Designing a minibinder against an AP2 domain-containing protein

The target is an AP2 domain-containing protein from Eubacteriales: MQKKNRESVHDRLHIVDGICVEWLKYRKKRSDSSSGFRGVYKTKRGKYRVTIGFKKMRYQLGTYDTFEEAIDARMKAEVVLHDRFLNAYEKWQEKEKQDPQWAKENPLFFNVHYENGQFDIETNM

The starting binder, our first parent sequence, is: QQQITEYFSMEELINFLDKLVDEGKITVDQGVLLFFLFDDYVDENPDIGGDFADELEEFIKNQ

Folding the sequences together gives this model.
């Protein structure tokens, strides 16, 4: 007898190596809100503090004199983290389709190292 | 200098929301919505701290 599936949040939101795939795809489609840009915060001194979250870590990307500089820093970080992860995942999925046993033996990993304002990514894709 | 801080994982958030679904406190559709709303809330509040579950429960009460 096949059990009826209970629908769950895990059935709708899929975690791969600590990040939600639906979140990554939603992020790409999301337009900027009228309240500002994600991860950019105006300080009391009139400067712009920038952060980015990935998996369970929040990275401080710096404080910038202008909004344009802050947005540039945020966008570059999104490419290195969010876009690069999505690309790695898609490559891994394609290889999983071709060789499921390989995928079981080689789970996707995507490790972030952040030092001196620079991201260094270690991944098997 | 704290260039990197730890906060919650997406899996922990989904697990907590599924517990609320199992308890009948929210539906799955509500859980998915809360996942995105709470992620936005955390992202908009760079200094948010404290217990993840407490922050999430308080956030839900205010929705």
């Amino acid at each position: 007898m096949q059990k009826k599936n209970r629908e769950s949040v895990h059935d709708r939101l899929h975690i791969v190596d600590g990040i939600c795939v639906e979140w990554l795809k939603y992020r790409k489609k999301r337009s900027d809100s009228s309240s500002g840009f994600r991860g950019v915060y105006k300080t009391k001194r009139g400067k712009y503090r920038v952060t980015i979250g990935f998996k369970k870590m929040r990275y401080q990307l710096g404080t910038y004199d202008t909004f344009e500089e802050a947005i540039d820093a945020r966008m570059k970080a999104e490419v290195v983290l969010h876009d690069r992860f999505l690309n790695a995942y898609e490559k891994w999925q394609e290889k999983e389709k071709q060789d499921p046993q390989w995928a079981k033996e080689n789970p996707l990993f995507f490790n972030v190292h952040y030092e001196n304002g620079q991201f260094d990514i270690e991944t098997n894709m | 200098q704290q260039q990197i801080t730890e906060y919650f994982s997406m899996e922990e958030l989904i697990n907590f929301l599924d517990k609320l679904v199992d308890e009948g406190k929210i539906t799955v559709d509500q859980g998915v919505l809360l996942f995105f709303l709470f992620d936005d809330y955390v992202d908009e509040n760079p200094d948010i701290g404290g217990d993840f579950a407490d922050e999430l429960e308080e956030f839900i009460k205010n929705q």

All structures and binding effects described here are computed predictions, not measurements.

Is the Asp18Gln/Phe35Leu variant worth pursuing? No, it is predicted to bind far worse than the parent sequence. In the binder's first helix, Gln18 keeps the hydrogen bond to the target's Val9 backbone but loses those to His10. In the second helix, Phe35 lay against target Leu13, Cys20 and Trp23, whereas the smaller leucine only grazes Leu13. Either loss could be responsible.

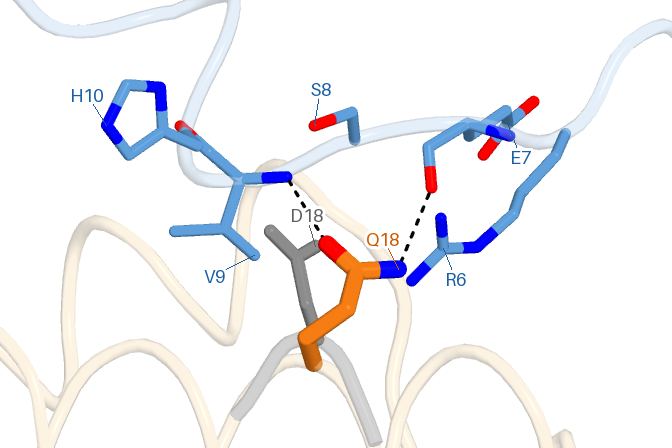
Asp18Gln near target Ser8, Val9 and His10, with the old side chain gray, the new one orange and target residues blue. Dashes in these pictures mark polar contacts in a single prediction; a bond that most other predictions lack is treated as absent in the text.

Could you say whether Glu6Gln/Asp40Ile is a favourable change? It is predicted to be very unfavourable. Glu6, on the binder's strand, formed a salt bridge with target Lys56, while Asp40, on the second helix, paired with target Arg30 and Arg38. Removing these charges may be the problem, but the variant cannot be placed reliably on the target.

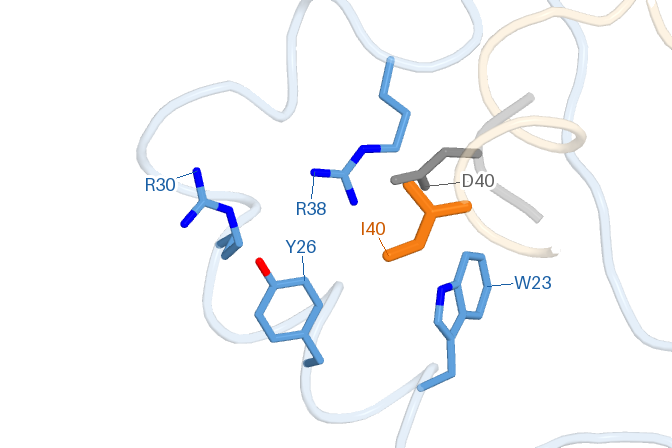
Asp40Ile beside target Trp23, Tyr26, Arg30 and Arg38.

Will Thr5Ile/Val28Leu let the binder engage the target more strongly? No, less strongly, as modelled. Position 5 keeps its backbone hydrogen bond to target Arg58, and Leu28 reaches target Val9 as well as Glu7 and Ser8. However, binder Tyr7 loses packing against target Lys56 and Met57, and binder Val32 against Leu13, suggesting that added bulk disturbs the neighbours.

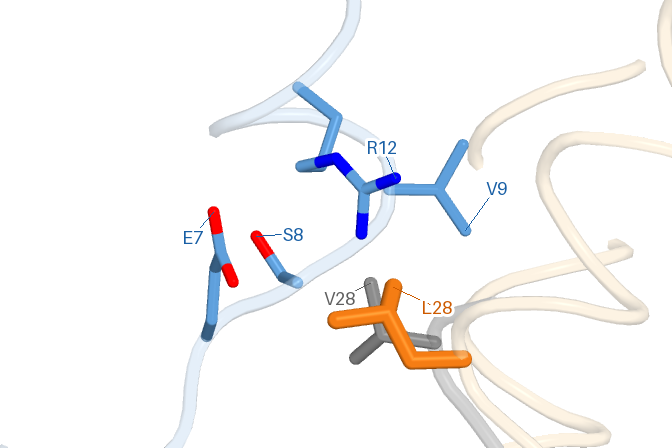
Val28Leu near target Glu7, Ser8, Val9 and Arg12.

A quick check on Ile4Val/Asp29Asn: gain, loss, or wash? A predicted wash, so the parent sequence stays. Valine still meets target Met57, Tyr59 and Tyr114, and Asn29 replaces a salt bridge to target Arg12 with a hydrogen bond. Both conservative substitutions keep their partners.

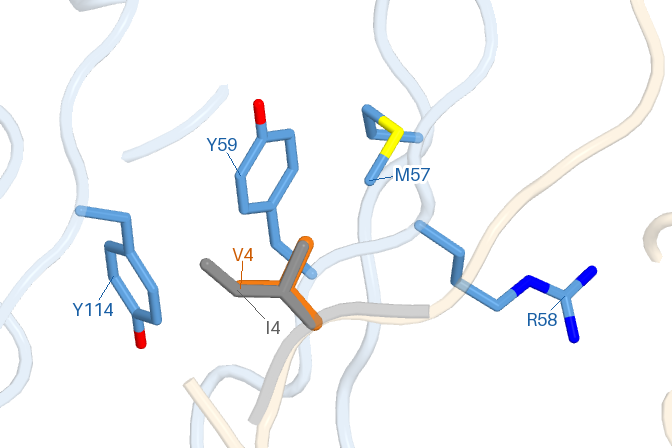
Ile4Val among target Met57, Arg58, Tyr59 and Tyr114.

How does Phe8Gly/Ile14Val affect the thermodynamic favourability of binding? It drops sharply in the prediction, and no dependable bound structure emerges. Binder Phe8 only brushed target Lys55 and Lys56, whereas Ile14 nestled among target Val9, His10, Leu13 and Ile15. Valine may underfill that largely hydrophobic patch, or glycine may loosen the loop before the first helix.

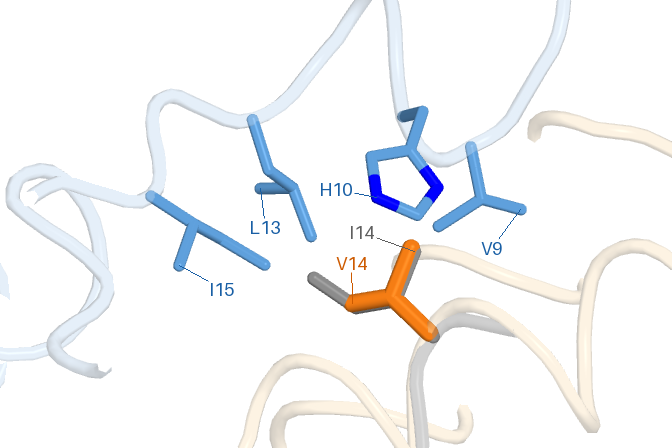
Ile14Val with target Val9, His10, Leu13 and Ile15.

Should Tyr7Trp/Phe36Asn be avoided? Yes, predicted binding falls steeply, leaving the binder's placement uncertain. Tyr7 lay along target Lys56, Met57 and Arg58, and Phe36 covered target Leu13, Trp23 and Tyr26. Tryptophan may be too bulky for the former site, and polar asparagine a poor match for the latter.

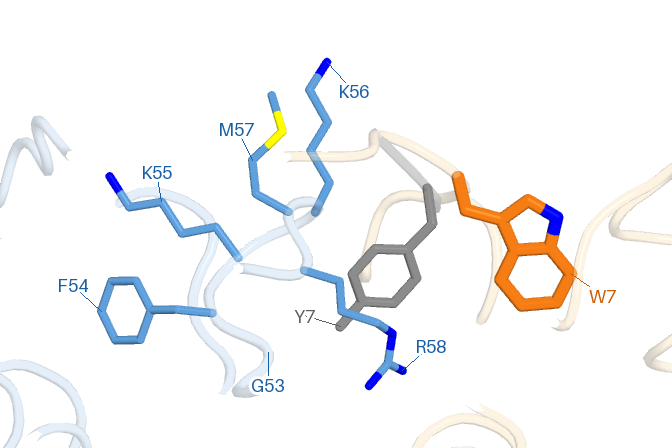
Tyr7Trp alongside target residues Gly53 through Arg58.

Is Asp43Glu/Glu44Asn worth pursuing? Yes, it is predicted to bind far better, and it becomes the parent sequence. At the end of the second helix, Glu43 still lies against target Arg38 and keeps its backbone hydrogen bond to Tyr41, but its salt bridge moves from Arg38 to Arg74, plausibly through longer reach. Asn44, like the glutamate before it, makes only light contact. The backbone of binder Ile48 also gains a hydrogen bond to target Arg58. Neither substitution can be credited alone.

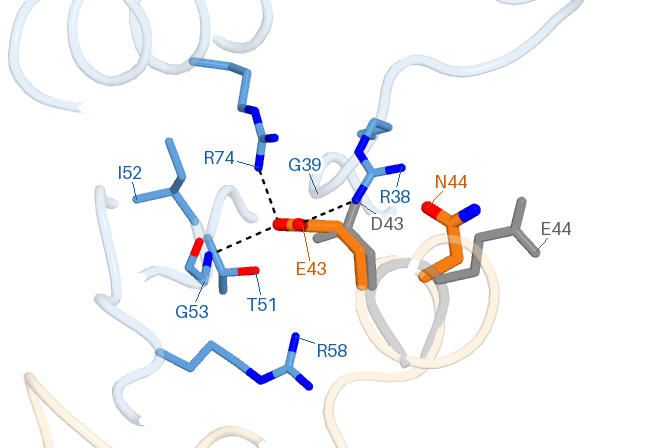
Asp43Glu/Glu44Asn with target Arg38, Gly39, Arg58 and Arg74.

Would you call Tyr7Phe/Pro46Glu favourable? No, it is modelled as strongly unfavourable. Glu46 trades proline's contact with target Tyr41 for a salt bridge to Arg49 and packing against Arg58. Phe7, however, loses tyrosine's hold on target Gly53 and Lys56 through Arg58, and binder Gln3 and Ile4 lose contacts too. The binder's strand appears to peel away, though the missing hydroxyl and the missing proline are both suspects.

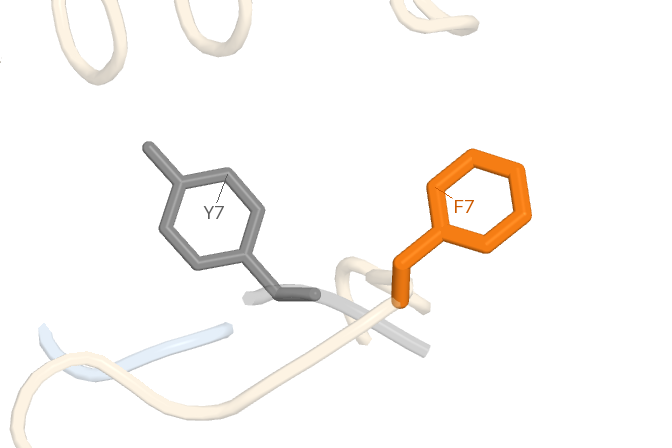
Tyr7Phe, with the old binder laid onto the new pose.

Will Asn44Gln/Ile48Leu make the binder engage more strongly? No, about as strongly in the prediction, so neither is kept. Position 44 remains peripheral. Position 48 loses its backbone hydrogen bond to target Arg58, perhaps offset by a new salt bridge from binder Asp47 to target Arg49.

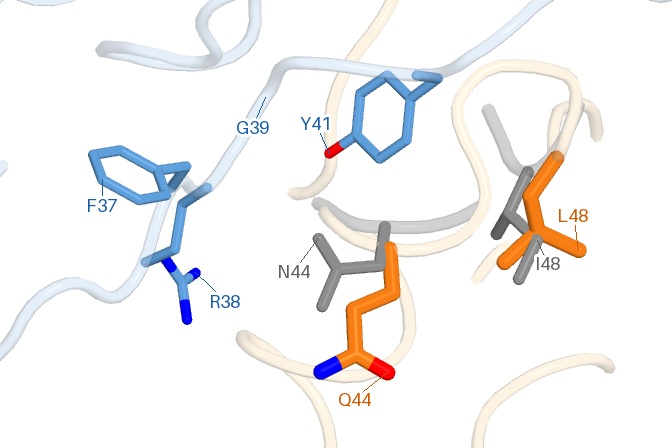
Asn44Gln/Ile48Leu with target Phe37, Arg38, Gly39 and Tyr41.

Is Gln2Val/Phe36Gln a gain, a loss, or a wash? A large predicted loss. Position 2 hardly reaches target Gln60 with either residue. Gln36 still meets target Trp23 and Tyr26 but no longer Leu13, so putting an amide where a ring covered this hydrophobic surface is the likelier cause.

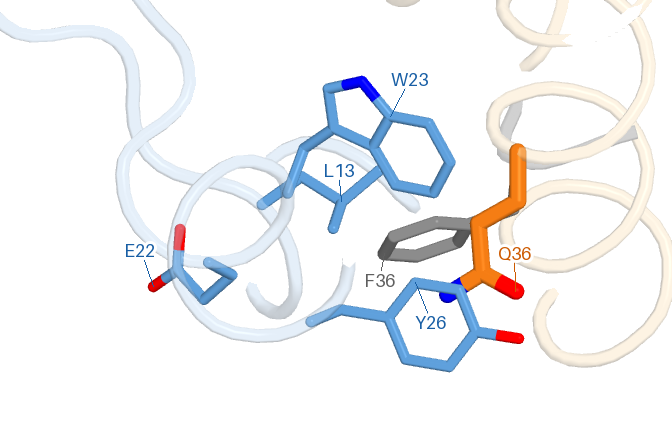
Phe36Gln near target Leu13, Glu22, Trp23 and Tyr26.

What does Asp39Ser/Glu55Pro do to the favourability of binding? It goes up in the prediction, and this variant becomes the parent sequence. Ser39 gives up aspartate's hydrogen bond and most of its contact with target Trp23, while position 55, in the third helix, has no lasting target contact before or after. Binder Asn44 gains a hydrogen bond to the target's Gly39 backbone, but the contacts do not clearly explain the improvement.

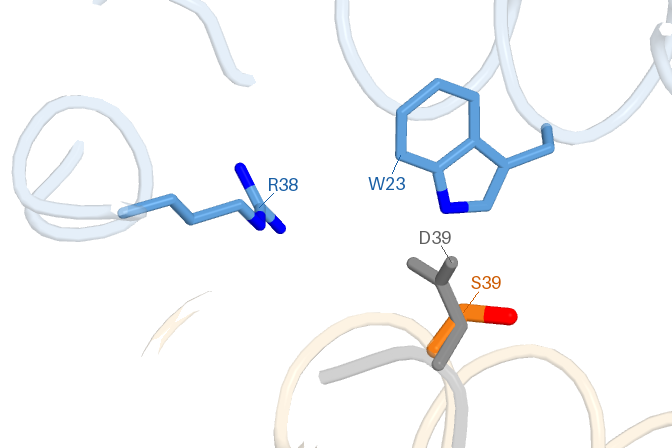
Asp39Ser beside target Trp23 and Arg38.

Should Thr5Ser/Asn44Asp be avoided? Not necessarily; it is predicted to be neutral, though it is not carried forward. Ser5 preserves the backbone pairing with target Arg58. Asp44 exchanges the hydrogen bond to target Gly39 for packing and a salt bridge with Arg38, apparently an even trade.

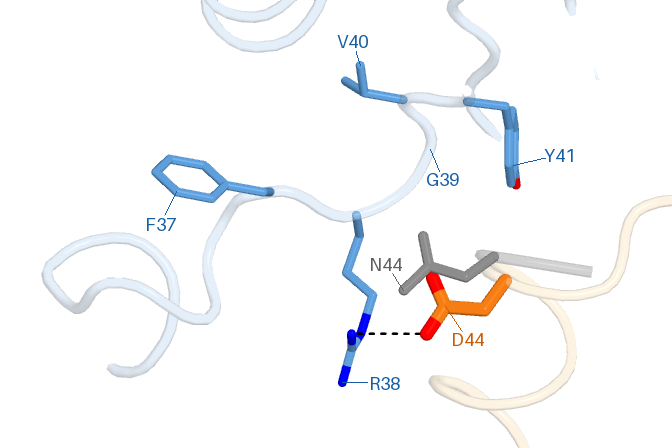
Asn44Asp alongside target residues Phe37 through Tyr41.

Is Ile4Val/Asp40Glu worth pursuing? Not for binding, which is expected to be about unchanged, so the parent sequence stands. Val4 retains target Met57 and Tyr59 but misses Tyr114. Glu40 leaves target Arg38 and only skims Arg30, suggesting that the salt bridge from Asp40 to Arg38 is dispensable here.

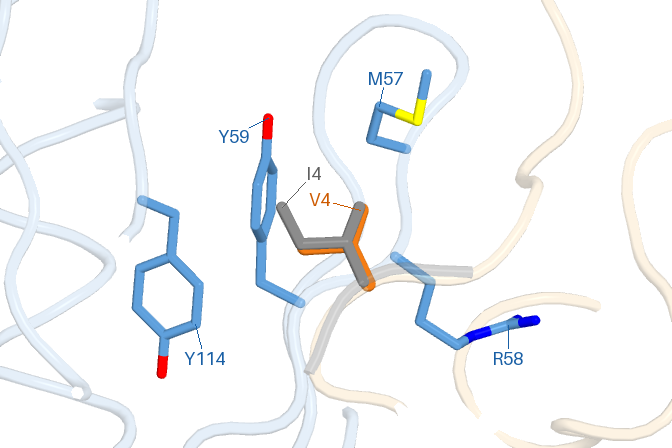
Ile4Val near target Met57, Tyr59 and Tyr114.

Could you say whether Phe8Met/Glu11Leu is favourable? It is computed to be neither favourable nor harmful, and is left behind. Met8, like phenylalanine, scarcely contacts the target. Leu11 adds target His10 to the existing contact with Ile15, without evident benefit.

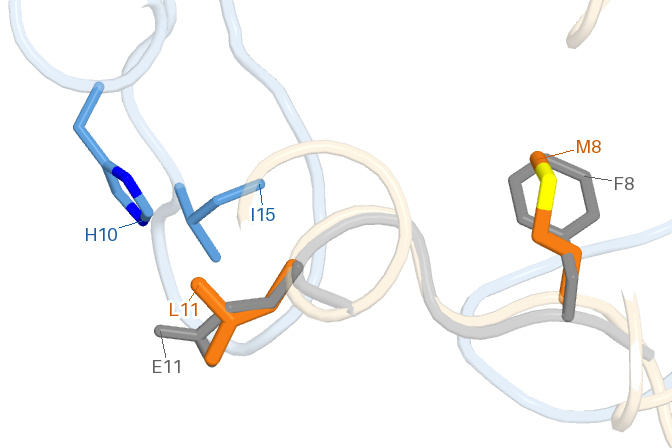
Phe8Met/Glu11Leu with target His10 and Ile15.

Will Asp18Leu/Pro46Phe let the binder hold on more strongly? No, less strongly, as predicted. Phe46 extends beyond target Tyr41 to Arg49 and Arg58, but leucine's side chain cannot make aspartate's hydrogen bonds to the target's Val9 and His10 backbone. Binder Ile14 also loses contact with Val9. These losses probably outweigh the added packing.

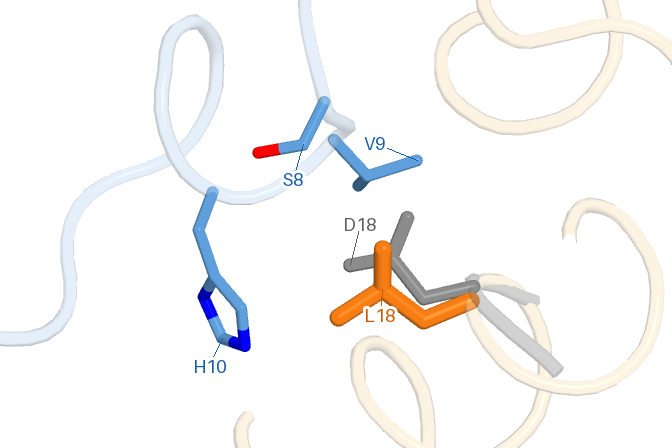
Asp18Leu beside target Ser8, Val9 and His10.

And Phe35Pro/Asp40Ala: gain, loss, or wash? A large loss in modelled binding. Pro35 gives up phenylalanine's close fit against target Leu13, Cys20 and Trp23, and proline may also distort the second helix. Ala40 loses the salt bridge to target Arg38, but since the Glu40 variant tolerated that, position 35 is the stronger suspect.

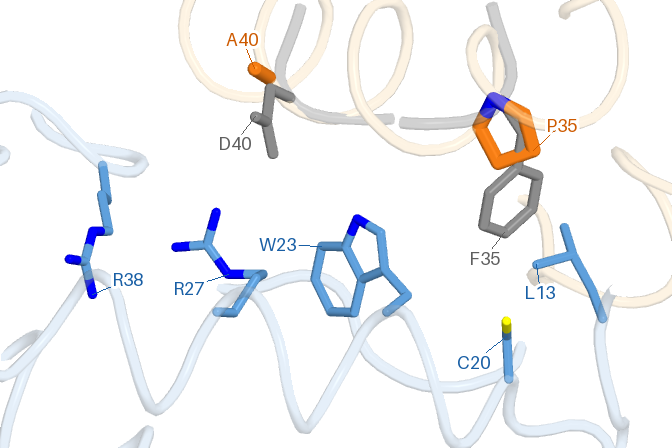
Phe35Pro/Asp40Ala with target Leu13, Cys20, Trp23 and Arg38.

The best design carries Asp39Ser/Asp43Glu/Glu44Asn/Glu55Pro and is predicted to bind far better than the start: QQQITEYFSMEELINFLDKLVDEGKITVDQGVLLFFLFSDYVENNPDIGGDFADPLEEFIKNQ

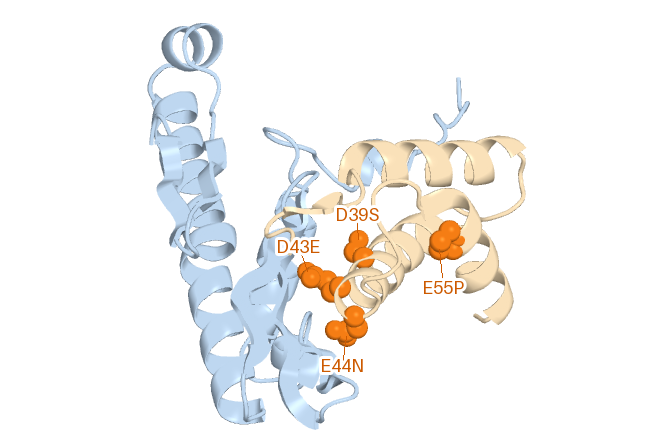
The final complex, with the target pale blue, the binder pale orange and side chains that differ from the start as orange spheres.

What does this target want from a binder? The predictions favour large hydrophobic side chains over the surface around target Leu13 and Trp23, supplied by binder Ile14, Phe35 and Phe36. They favour Asp18 for hydrogen bonding to the target backbone, and a binder strand paired with target Arg58, with isoleucine or valine at position 4 and Tyr7 just beyond. The gains come from Glu43, which reaches target Arg74, together with Asn44, and from a small Ser39 together with Pro55.

The predictions argue against shrinking or making polar the central hydrophobic residues, replacing Tyr7 or Asp18, and removing the charges at binder positions 6 and 40 together. Positions 11, 29 and 44 look more forgiving. Because substitutions came in pairs, each single-position preference is an inference, but extra contacts repeatedly fail to improve predicted binding when established ones are lost.